Biochemist: This site on the ryegrass pollen allergen Lol p 3 mixes nonpolar side chains with glutamates, lysines and an arginine. How does an antibody cover the greasy parts while accommodating charges that prefer water?

The target is: TKVDLTVEKGSDAKTLVLNIKYTRPGDTLAEVELRQHGSEEWEPMTKKGNLWEVKSAKPLTGPMNFRFLSKGGMKNVFDEVIPTAFTVGKTYTPEYN

The starting antibody Fv is: VH: QVQLQESGPGLVKPSETLSLTCTVSGFSDSSRIWHWVRQAPGKGLEWLGVILSGNITHYNTPFTSRLTISVDTSKNQFSLKLSSVTAADTAVYYCARYYSFVLEHWGQGTLVTVSS VL: EIVLTQSPDFQSVTPKEKVTITCRASQSVDLYYHWYQQKPDQSPKLLIKHASTRMSGIPSRFSGSGSGTDFTLTINSLEAEDAATYYCQQDFGFPQTFGQGTKLEIK

Here is the predicted structure of the unmutated complex.
């Protein structure tokens, strides 16, 4: 088990709000970025309290990829985690460790 | 948009503590990961360390006993203290912002000379 | 510690010629390596991030390639303004490290 991404209230076609459960003991996330389907650019998410948020001028296109930097220096990339038609309240779990 | 500016004394006596401050402006609520890098005259770049949120630090091995990096979020400043300096610590000191998984924004650098 | 070794240390180059600078890492750094340009009395300037992504405003004559341990910065048609020292850098892990630098001069 590596990460669980739960889509939270406030998410819509242009906004993604995530509660991210990171399962490495004694470590927490420092950076979270997503990359939309068809894009070559990674977009940083802003930490708001315990949540991670991104707002876009255009509707977000999935399946979305995510990359993480931990405070311990760990880097991970997970492909195709969240679809365009995501469900608020649903938890998405990447299959890779 | 993000600008970083180093400040502090340009001359420090041997055995004393070198102390620098980096002031950040144009900053939004995005990632706050701050690095220090130095460059001795005529030499290459040397990474000193980083401070991440929650005051988590990582220092380059030669400096673990002498280096302290800290942050004052109320002043948008972060600091470097290097104790017990010698002439070998004479260098231009840069602060830098880690953003989008790379050191993207750098200060202009400040020369610190260690001399009697 | 991951050691980065650049080649050459110094090169005098005629304008319009192609320049190749290499960087070898002592272990794989995946795509977590970058190229910087530094002119005298200036801060390093990020040219290429993550192996091959050119930063906005960087001329297309600059390109990066490679993966793992062997990386190349190419300047396809050297301009006089490209005279500078070039550094590779890895941030795959802590401590971050830089290559020793490659100084380019114009003949």
């Amino acid at each position: 088990t590596k990460v669980d991404l739960t889509v939270e209230k406030g998410s819509d076609a242009k906004t993604l709000v995530l509660n991210i459960k990171y399962t490495r003991p004694g470590d927490t996330l420092a950076e979270v970025e997503l990359r939309q389907h068809g894009s070559e650019e990674w977009e940083p998410m802003t930490k708001k309290g315990n949540l991670w948020e991104v707002k876009s001028a255009k509707p977000l296109t999935g399946p979305m990829n995510f990359r993480f930097l931990s405070k311990g220096g760990m880097k991970n990339v997970f492909d195709e985690v969240i679809p365009t038609a995501f469900t608020v309240g649903k938890t998405y779990t990447p299959e890779y460790n | 948009q993000v600008q970083l500016q180093e400040s502090g004394p340009g001359l420090v006596k041997p055995s004393e503590t070198l102390s620098l401050t980096c002031t950040v402006s144009g900053f939004s609520d995005s990632s706050r990961i701050w690095h220090w890098v130095r460059q001795a005259p005529g030499k290459g770049l040397e990474w000193l360390g980083v401070i991440l949120s929650g005051n988590i630090t990582h220092y380059n091995t030669p400096f673990t006993s002498r280096l302290t990096i800290s942050v004052d979020t109320s002043k948008n400043q972060f600091s470097l203290k290097l104790s017990s300096v010698t002439a070998a610590d004479t260098a231009v000191y840069y602060c830098a912002r880690y953003y989008s998984f790379v050191l993207e924004h750098w200060g202009q650098g400040t020369l610190v000379t260690v001399s009697s | 510690e991951i050691v980065l070794t650049q080649s050459p240390d110094f090169q005098s180059v005629t304008p319009k010629e192609k320049v190749t600078i290499t960087c070898r890492a002592s272990q794989s750094v995946d795509l977590y390596y970058h190229w910087y340009q530094q002119k005298p009395d200036q801060s390093p300037k990020l040219l290429i991030k993550h192996a091959s992504t050119r930063m906005s405003g960087i001329p297309s004559r600059f390109s990066g390639s490679g993966s793992g341990t062997d990386f190349t910065l190419t300047i396809n048609s050297l301009e006089a303004e490209d005279a500078a020292t070039y550094y590779c850098q890895q941030d795959f892990g802590f401590p971050q490290t830089f290559g020793q630098g490659t100084k380019l001069e114009i003949k």

Structural biologist: Every structure and binding outcome here is a computed prediction, not a measurement. Numbering runs sequentially along each chain rather than following an antibody scheme. Each round starts from the parent, the best design so far.

Biochemist: Light-chain Tyr32 rests against target Lys75. Would Y32F loosen the antibody's grip?

Structural biologist: No, the predicted grip tightens, and this becomes the parent. Phenylalanine keeps that contact and adds target Val77. Dropping the hydroxyl may suit that nonpolar neighbour in this pose.

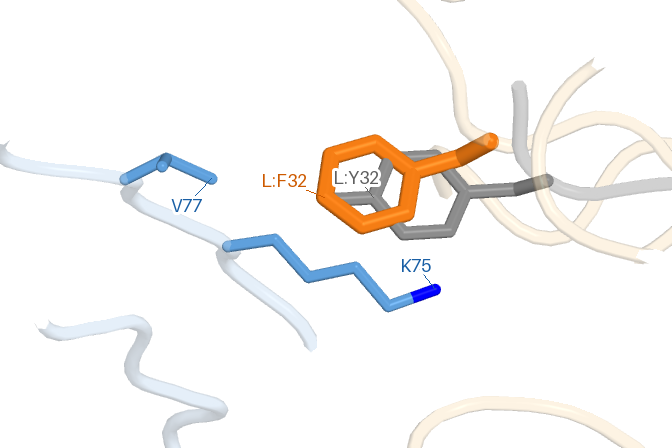
Light-chain Y32F beside target Lys75 and Val77, with the old side chain gray, the new orange and target residues blue. Throughout, dashed lines are the polar contacts of just the one model drawn; only those that persist from model to model count as bonds in the text.

Biochemist: Light-chain Phe92 grazes target Gly73 and Lys75. Is F92D worth synthesizing for tighter binding?

Structural biologist: No, it is predicted to bind far worse, with no reliable pose. Such faint contacts hardly explain that; perhaps the ring supports its own loop.

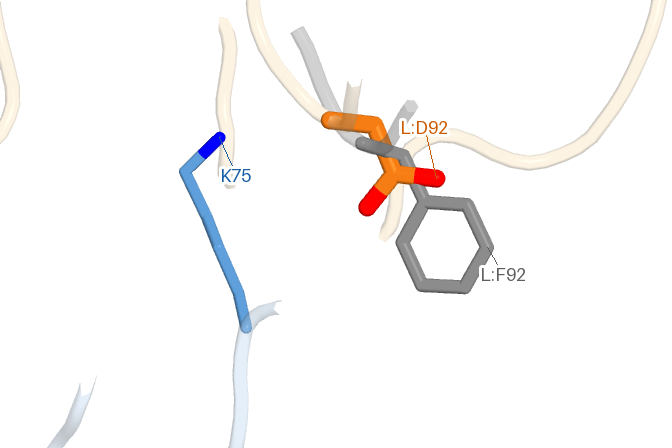
Light-chain F92D with target Lys75.

Biochemist: Heavy-chain Tyr99 just brushes target Pro44. Should Y99L keep, gain or lose binding?

Structural biologist: A large loss is expected, and the antibody's placement becomes uncertain. Again the contact explains little, though tyrosine may brace the loop in a way leucine cannot.

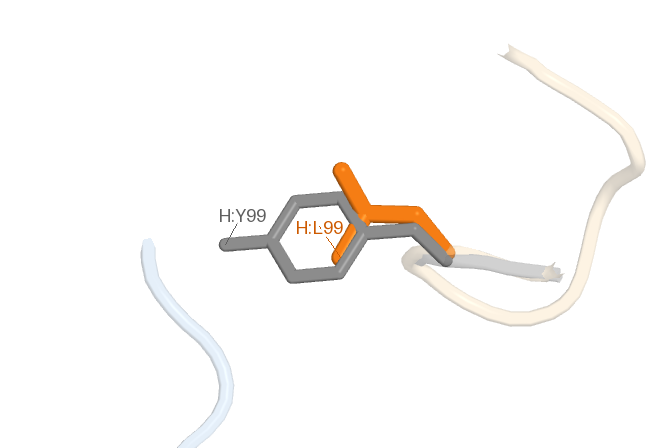
Heavy-chain Y99L, with the parent overlaid on the new pose and no target residue close enough to draw.

Biochemist: Heavy-chain Arg32 has no stable target contact, while neighbouring Ile33 leans on target Glu31. Would R32N with I33Y weaken the hold?

Structural biologist: Yes, the modelled hold weakens greatly, and no dependable pose emerges. Lost charge or added bulk could be responsible; this round cannot separate them.

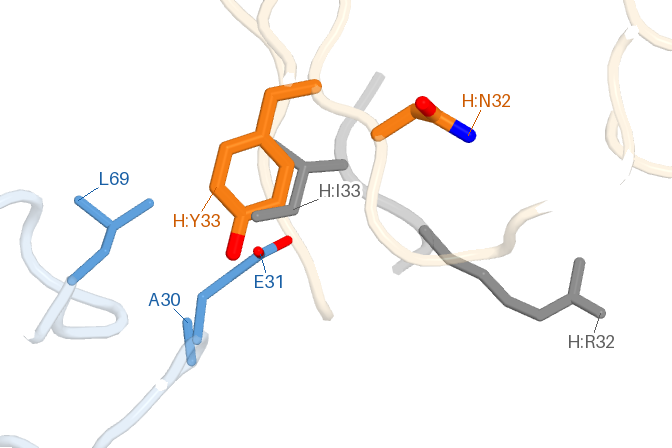
Heavy-chain R32N and I33Y with target Ala30, Glu31 and Leu69.

Biochemist: Heavy-chain Phe101 nestles among target Glu31, Glu33, Arg67, Phe68, Leu69 and Lys75. Is F101T worth making?

Structural biologist: No, predicted binding is far worse, without a credible pose. Threonine is probably too short and polar to cover this patch, where even the charged residues offer nonpolar stems.

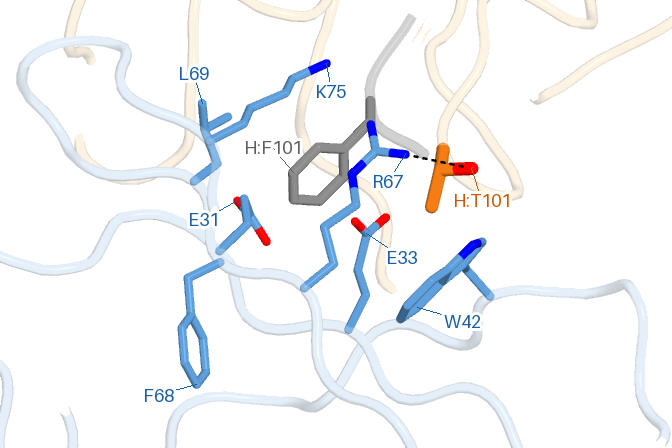
Heavy-chain F101T with target Glu33, Arg67, Phe68, Leu69 and Lys75.

Biochemist: Heavy-chain His58 hydrogen-bonds to the target's Lys71 backbone and touches its Gly72. Does H58A keep, gain or lose binding?

Structural biologist: It is predicted to lose heavily, leaving the pose unsettled. Alanine removes the ring and all side-chain polarity with nothing to compensate, but which loss matters is unclear.

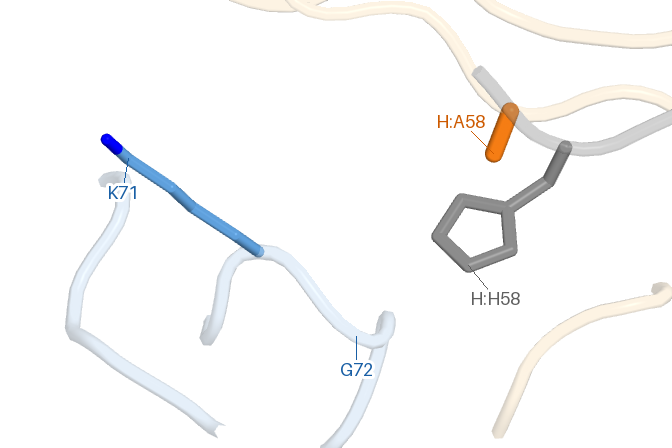
Heavy-chain H58A with target Lys71 and Gly72.

Biochemist: Back at heavy-chain Phe101, on the patch around target Leu69, would F101M lose grip?

Structural biologist: No, the computed grip is about the same, so the parent stays. Methionine retains target Glu33, Arg67, Phe68 and Leu69. Heavy-chain Ile56 and Ser100 gain contacts with target Lys71 and Glu33, respectively, and light-chain His50 meets target Arg67. A long nonpolar side chain apparently substitutes for the ring.

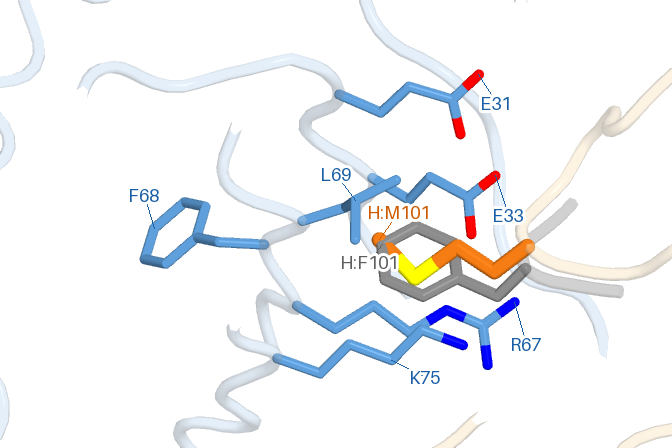
Heavy-chain F101M with target Glu33, Arg67, Phe68 and Leu69.

Biochemist: Heavy-chain Tyr98 touches target Leu69 and hydrogen-bonds to target Lys75; heavy-chain Ser100 hydrogen-bonds to target Arg67. Does Y98W with S100E merit synthesis?

Structural biologist: No, expect far weaker binding, with no trustworthy pose. Both replacements are larger and could disrupt those bonds, but neither can be blamed alone.

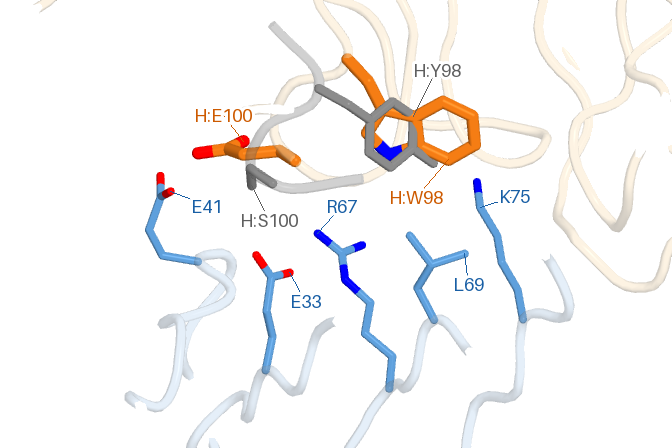
Heavy-chain Y98W and S100E with target Glu33, Arg67, Leu69 and Lys75.

Biochemist: Heavy-chain Leu52 only skims target Ala30, Ser70 and Lys71. Is L52F expected to keep, gain or lose binding?

Structural biologist: A large gain is predicted, making this the parent. Phenylalanine settles against target Ala30, Leu69 and Lys71, and heavy-chain Ile56 also meets that lysine. The broader ring probably fills space that leucine leaves open, outweighing a lost salt bridge between light-chain Asp91 and target Lys75.

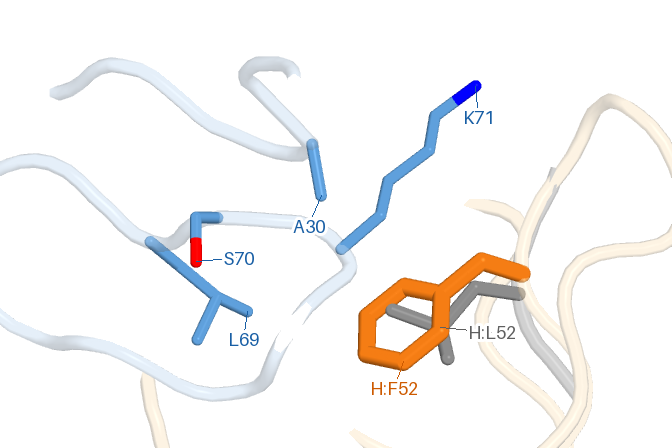
Heavy-chain L52F with target Ala30, Leu69, Ser70 and Lys71.

Biochemist: Light-chain Phe32 now contacts only target Lys75. Would F32Q slacken the grip?

Structural biologist: No, the predicted grip holds about level, and the parent stands. Glutamine lies against the same lysine, suggesting that this contact needs no ring. Heavy-chain Ser30 also picks up target Thr46.

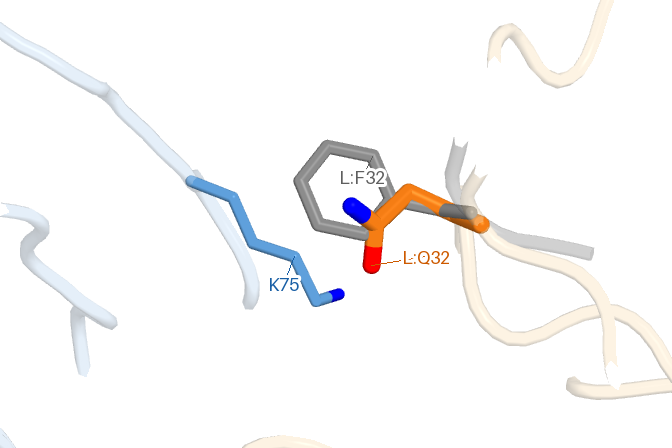
Light-chain F32Q with target Lys75.

Biochemist: Heavy-chain Ile33 sits against target Glu31. Is I33Y alone worth synthesizing?

Structural biologist: No, modelled binding is far worse. Tyrosine contacts target Leu69 instead. Despite some new contacts nearby, heavy-chain Phe52 leaves target Ala30 and Lys71, and heavy-chain Ser53 loses its backbone hydrogen bond to that lysine. The extra bulk seems to displace its neighbours.

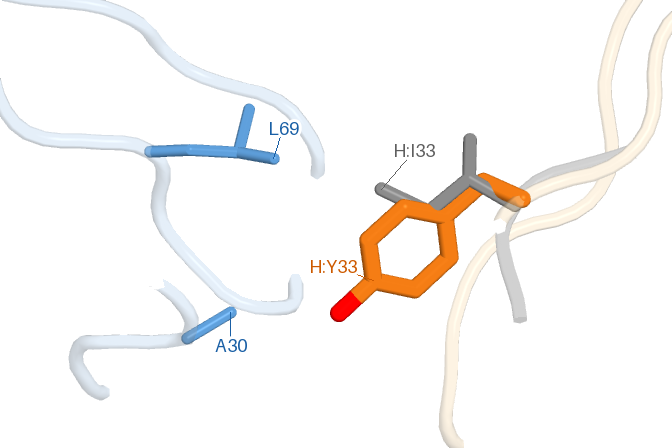
Heavy-chain I33Y with target Ala30 and Leu69, the parent overlaid on the new pose.

Biochemist: Light-chain Arg54 makes no lasting target contact. Does R54L keep, gain or lose binding?

Structural biologist: It is expected to keep it, and is not carried forward. Leucine does not engage the target either, which probably explains the indifference.

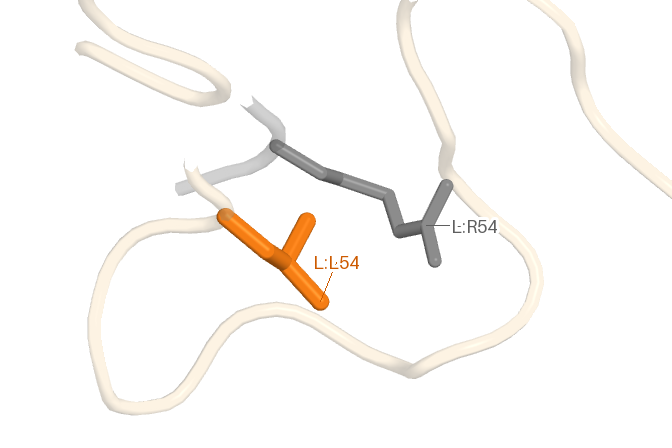
Light-chain R54L, with no target residue near enough to show.

Biochemist: Heavy-chain Ser31 hydrogen-bonds to target Glu31, which heavy-chain Ile33 also touches. Would S31H with I33Y loosen the hold?

Structural biologist: Yes, the predicted hold loosens sharply. Histidine bonds to the target backbone at Ala30 and Lys47, and tyrosine also bonds to target Ala30. Yet heavy-chain Ser53 again loses its backbone bond to target Lys71. The added contacts apparently cannot offset I33Y.

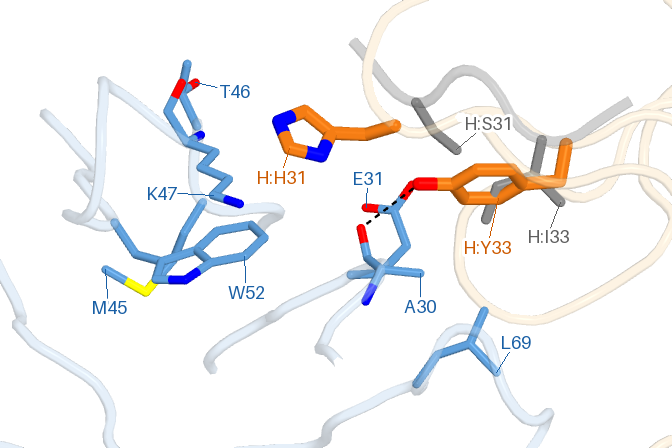
Heavy-chain S31H and I33Y with target Ala30, Glu31, Thr46, Lys47 and Trp52.

Biochemist: Heavy-chain Phe101 still covers target Glu33, Arg67, Phe68, Leu69 and Lys75. Is F101E a candidate for synthesis?

Structural biologist: No, computed binding falls steeply, and no convincing pose remains. Burying a carboxylate near target Glu33 probably costs more than the nearby positive charges repay.

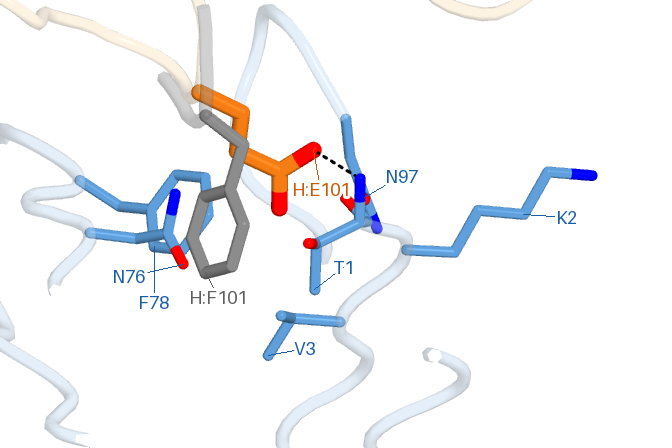
Heavy-chain F101E with target Thr1, Lys2, Val3, Asn76 and Phe78, the parent overlaid on the new pose.

Biochemist: Heavy-chain Ser53 hydrogen-bonds to target Lys71 through both backbone and side chain. Should S53D keep, gain or lose binding?

Structural biologist: The prediction is that it keeps it, so the parent remains. Aspartate preserves the backbone bond, suggesting that the hydroxyl is dispensable. New heavy-chain contacts with target Glu33, Pro44 and Lys47 bring no evident net benefit.

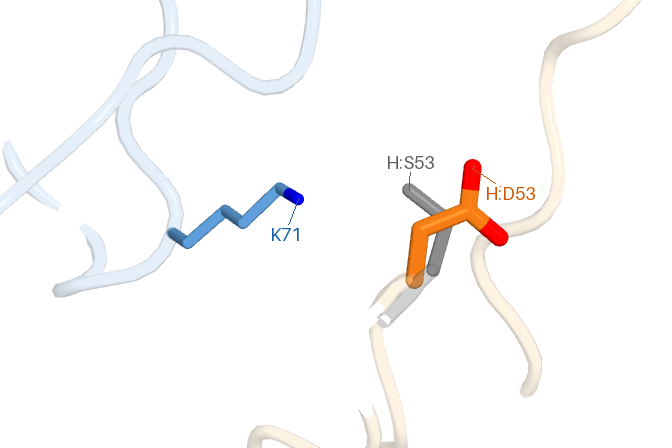
Heavy-chain S53D with target Lys71.

Biochemist: Heavy-chain Ser31 bonds to target Glu31, and heavy-chain Ser100 now scarcely reaches target Glu33 and Arg67. Would S31R with S100D lose grip?

Structural biologist: Yes, the modelled grip is much looser. Arginine forms a salt bridge with target Glu33, and aspartate with target Arg67, but heavy-chain Ser53 and His58 lose their hydrogen bonds to target Lys71. Together, the new pairings may pull the antibody away from that loop.

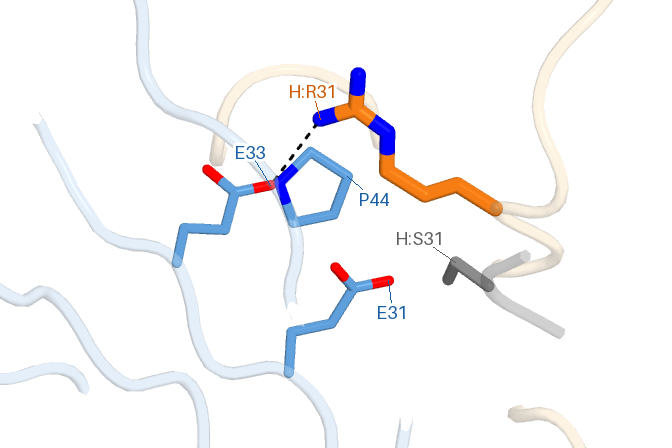
Heavy-chain S31R with target Glu31, Glu33 and Pro44.

Biochemist: Heavy-chain Ser53 has its two bonds to target Lys71, and light-chain Phe32 touches target Lys75. Is heavy-chain S53E with light-chain F32Y worth making?

Structural biologist: Yes, predicted binding improves, and the pair enters the parent. Glutamate keeps the backbone bond, and the restored tyrosine keeps its lysine contact. Attraction between glutamate and target Lys71 might help, but no salt bridge appears, and neither change can take sole credit.

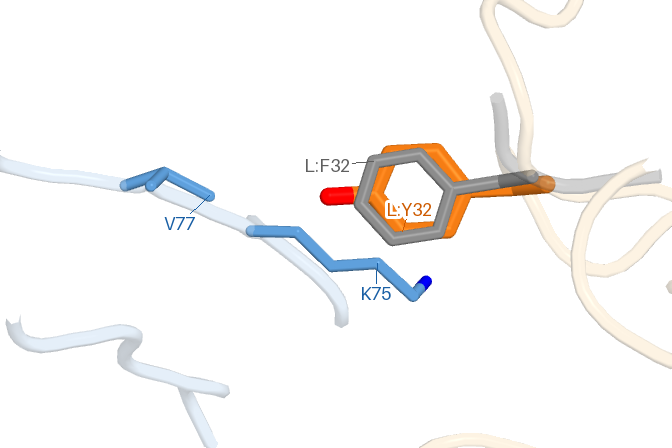
Light-chain F32Y with target Lys75 and Val77.

Biochemist: Heavy-chain His58 engages target Lys71 and Gly72, while heavy-chain Ser100 grazes target Glu33 and Arg67. Does H58D with S100H keep, gain or lose binding?

Structural biologist: Predicted binding is roughly kept, and the parent is unchanged. Aspartate makes no steady contact, while the new histidine hydrogen-bonds to target Glu33 and touches target Pro44. That gain may balance the loss.

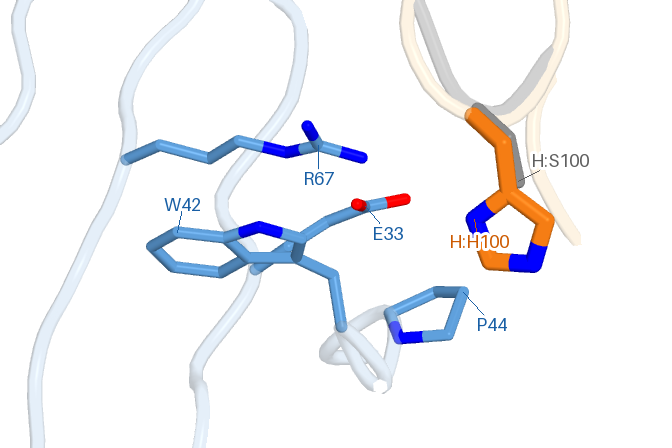
Heavy-chain S100H with target Glu33, Trp42, Pro44 and Arg67.

Biochemist: Heavy-chain Ser30 has no consistent target partner. Would S30T weaken the grip?

Structural biologist: No, the expected grip is similar, and the change is not adopted. Threonine bonds to the target's Met45 backbone and touches its Thr46, perhaps merely replacing interactions with water.

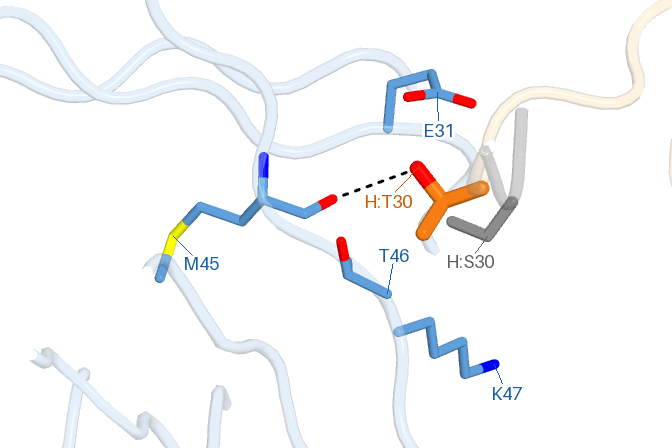
Heavy-chain S30T with target Glu31, Met45, Thr46 and Lys47.

Biochemist: Which design comes out best?

Structural biologist: The one carrying heavy-chain L52F and S53E, with light-chain Tyr32 restored. Its predicted binding is far better than the starting design's, and its interface is confidently modelled.

Its sequence is: VH: QVQLQESGPGLVKPSETLSLTCTVSGFSDSSRIWHWVRQAPGKGLEWLGVIFEGNITHYNTPFTSRLTISVDTSKNQFSLKLSSVTAADTAVYYCARYYSFVLEHWGQGTLVTVSS VL: EIVLTQSPDFQSVTPKEKVTITCRASQSVDLYYHWYQQKPDQSPKLLIKHASTRMSGIPSRFSGSGSGTDFTLTINSLEAEDAATYYCQQDFGFPQTFGQGTKLEIK

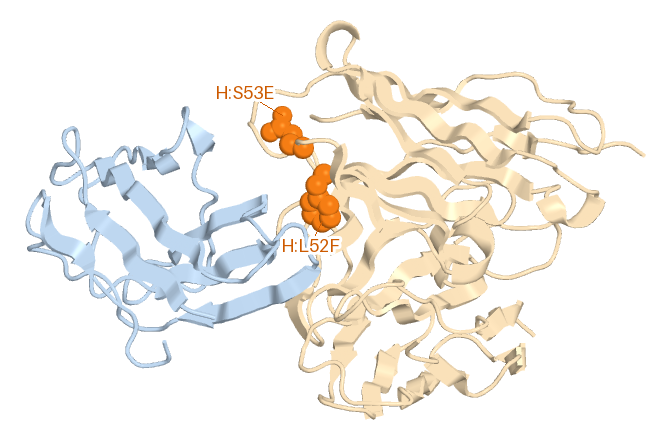
The final complex, with the target pale blue, the antibody pale orange and side chains differing from the start as orange spheres.

Biochemist: What does this target want from a binder?

Structural biologist: The predictions favor large nonpolar side chains at two heavy-chain positions: phenylalanine at 52, against target Ala30 and Lys71, and phenylalanine or methionine at 101, over target Arg67 to Leu69. They also favor preserving the backbone bond from heavy-chain position 53 to target Lys71, which serine, aspartate and glutamate all supply.

Heavy-chain Ile33 and Tyr99 and light-chain Phe92 are best retained, although the two rings hardly touch the target. Heavy-chain Ser31 and Tyr98 also line the interface, but are only changed in pairs, so their importance is less certain. Light-chain position 32 is more forgiving, accepting a ring or glutamine against target Lys75.

On the heavy chain, the predictions argue against threonine or glutamate at 101, tyrosine at 33 and alanine at 58. They also disfavor extra salt bridges or hydrogen bonds that come at the expense of the hold on target Lys71.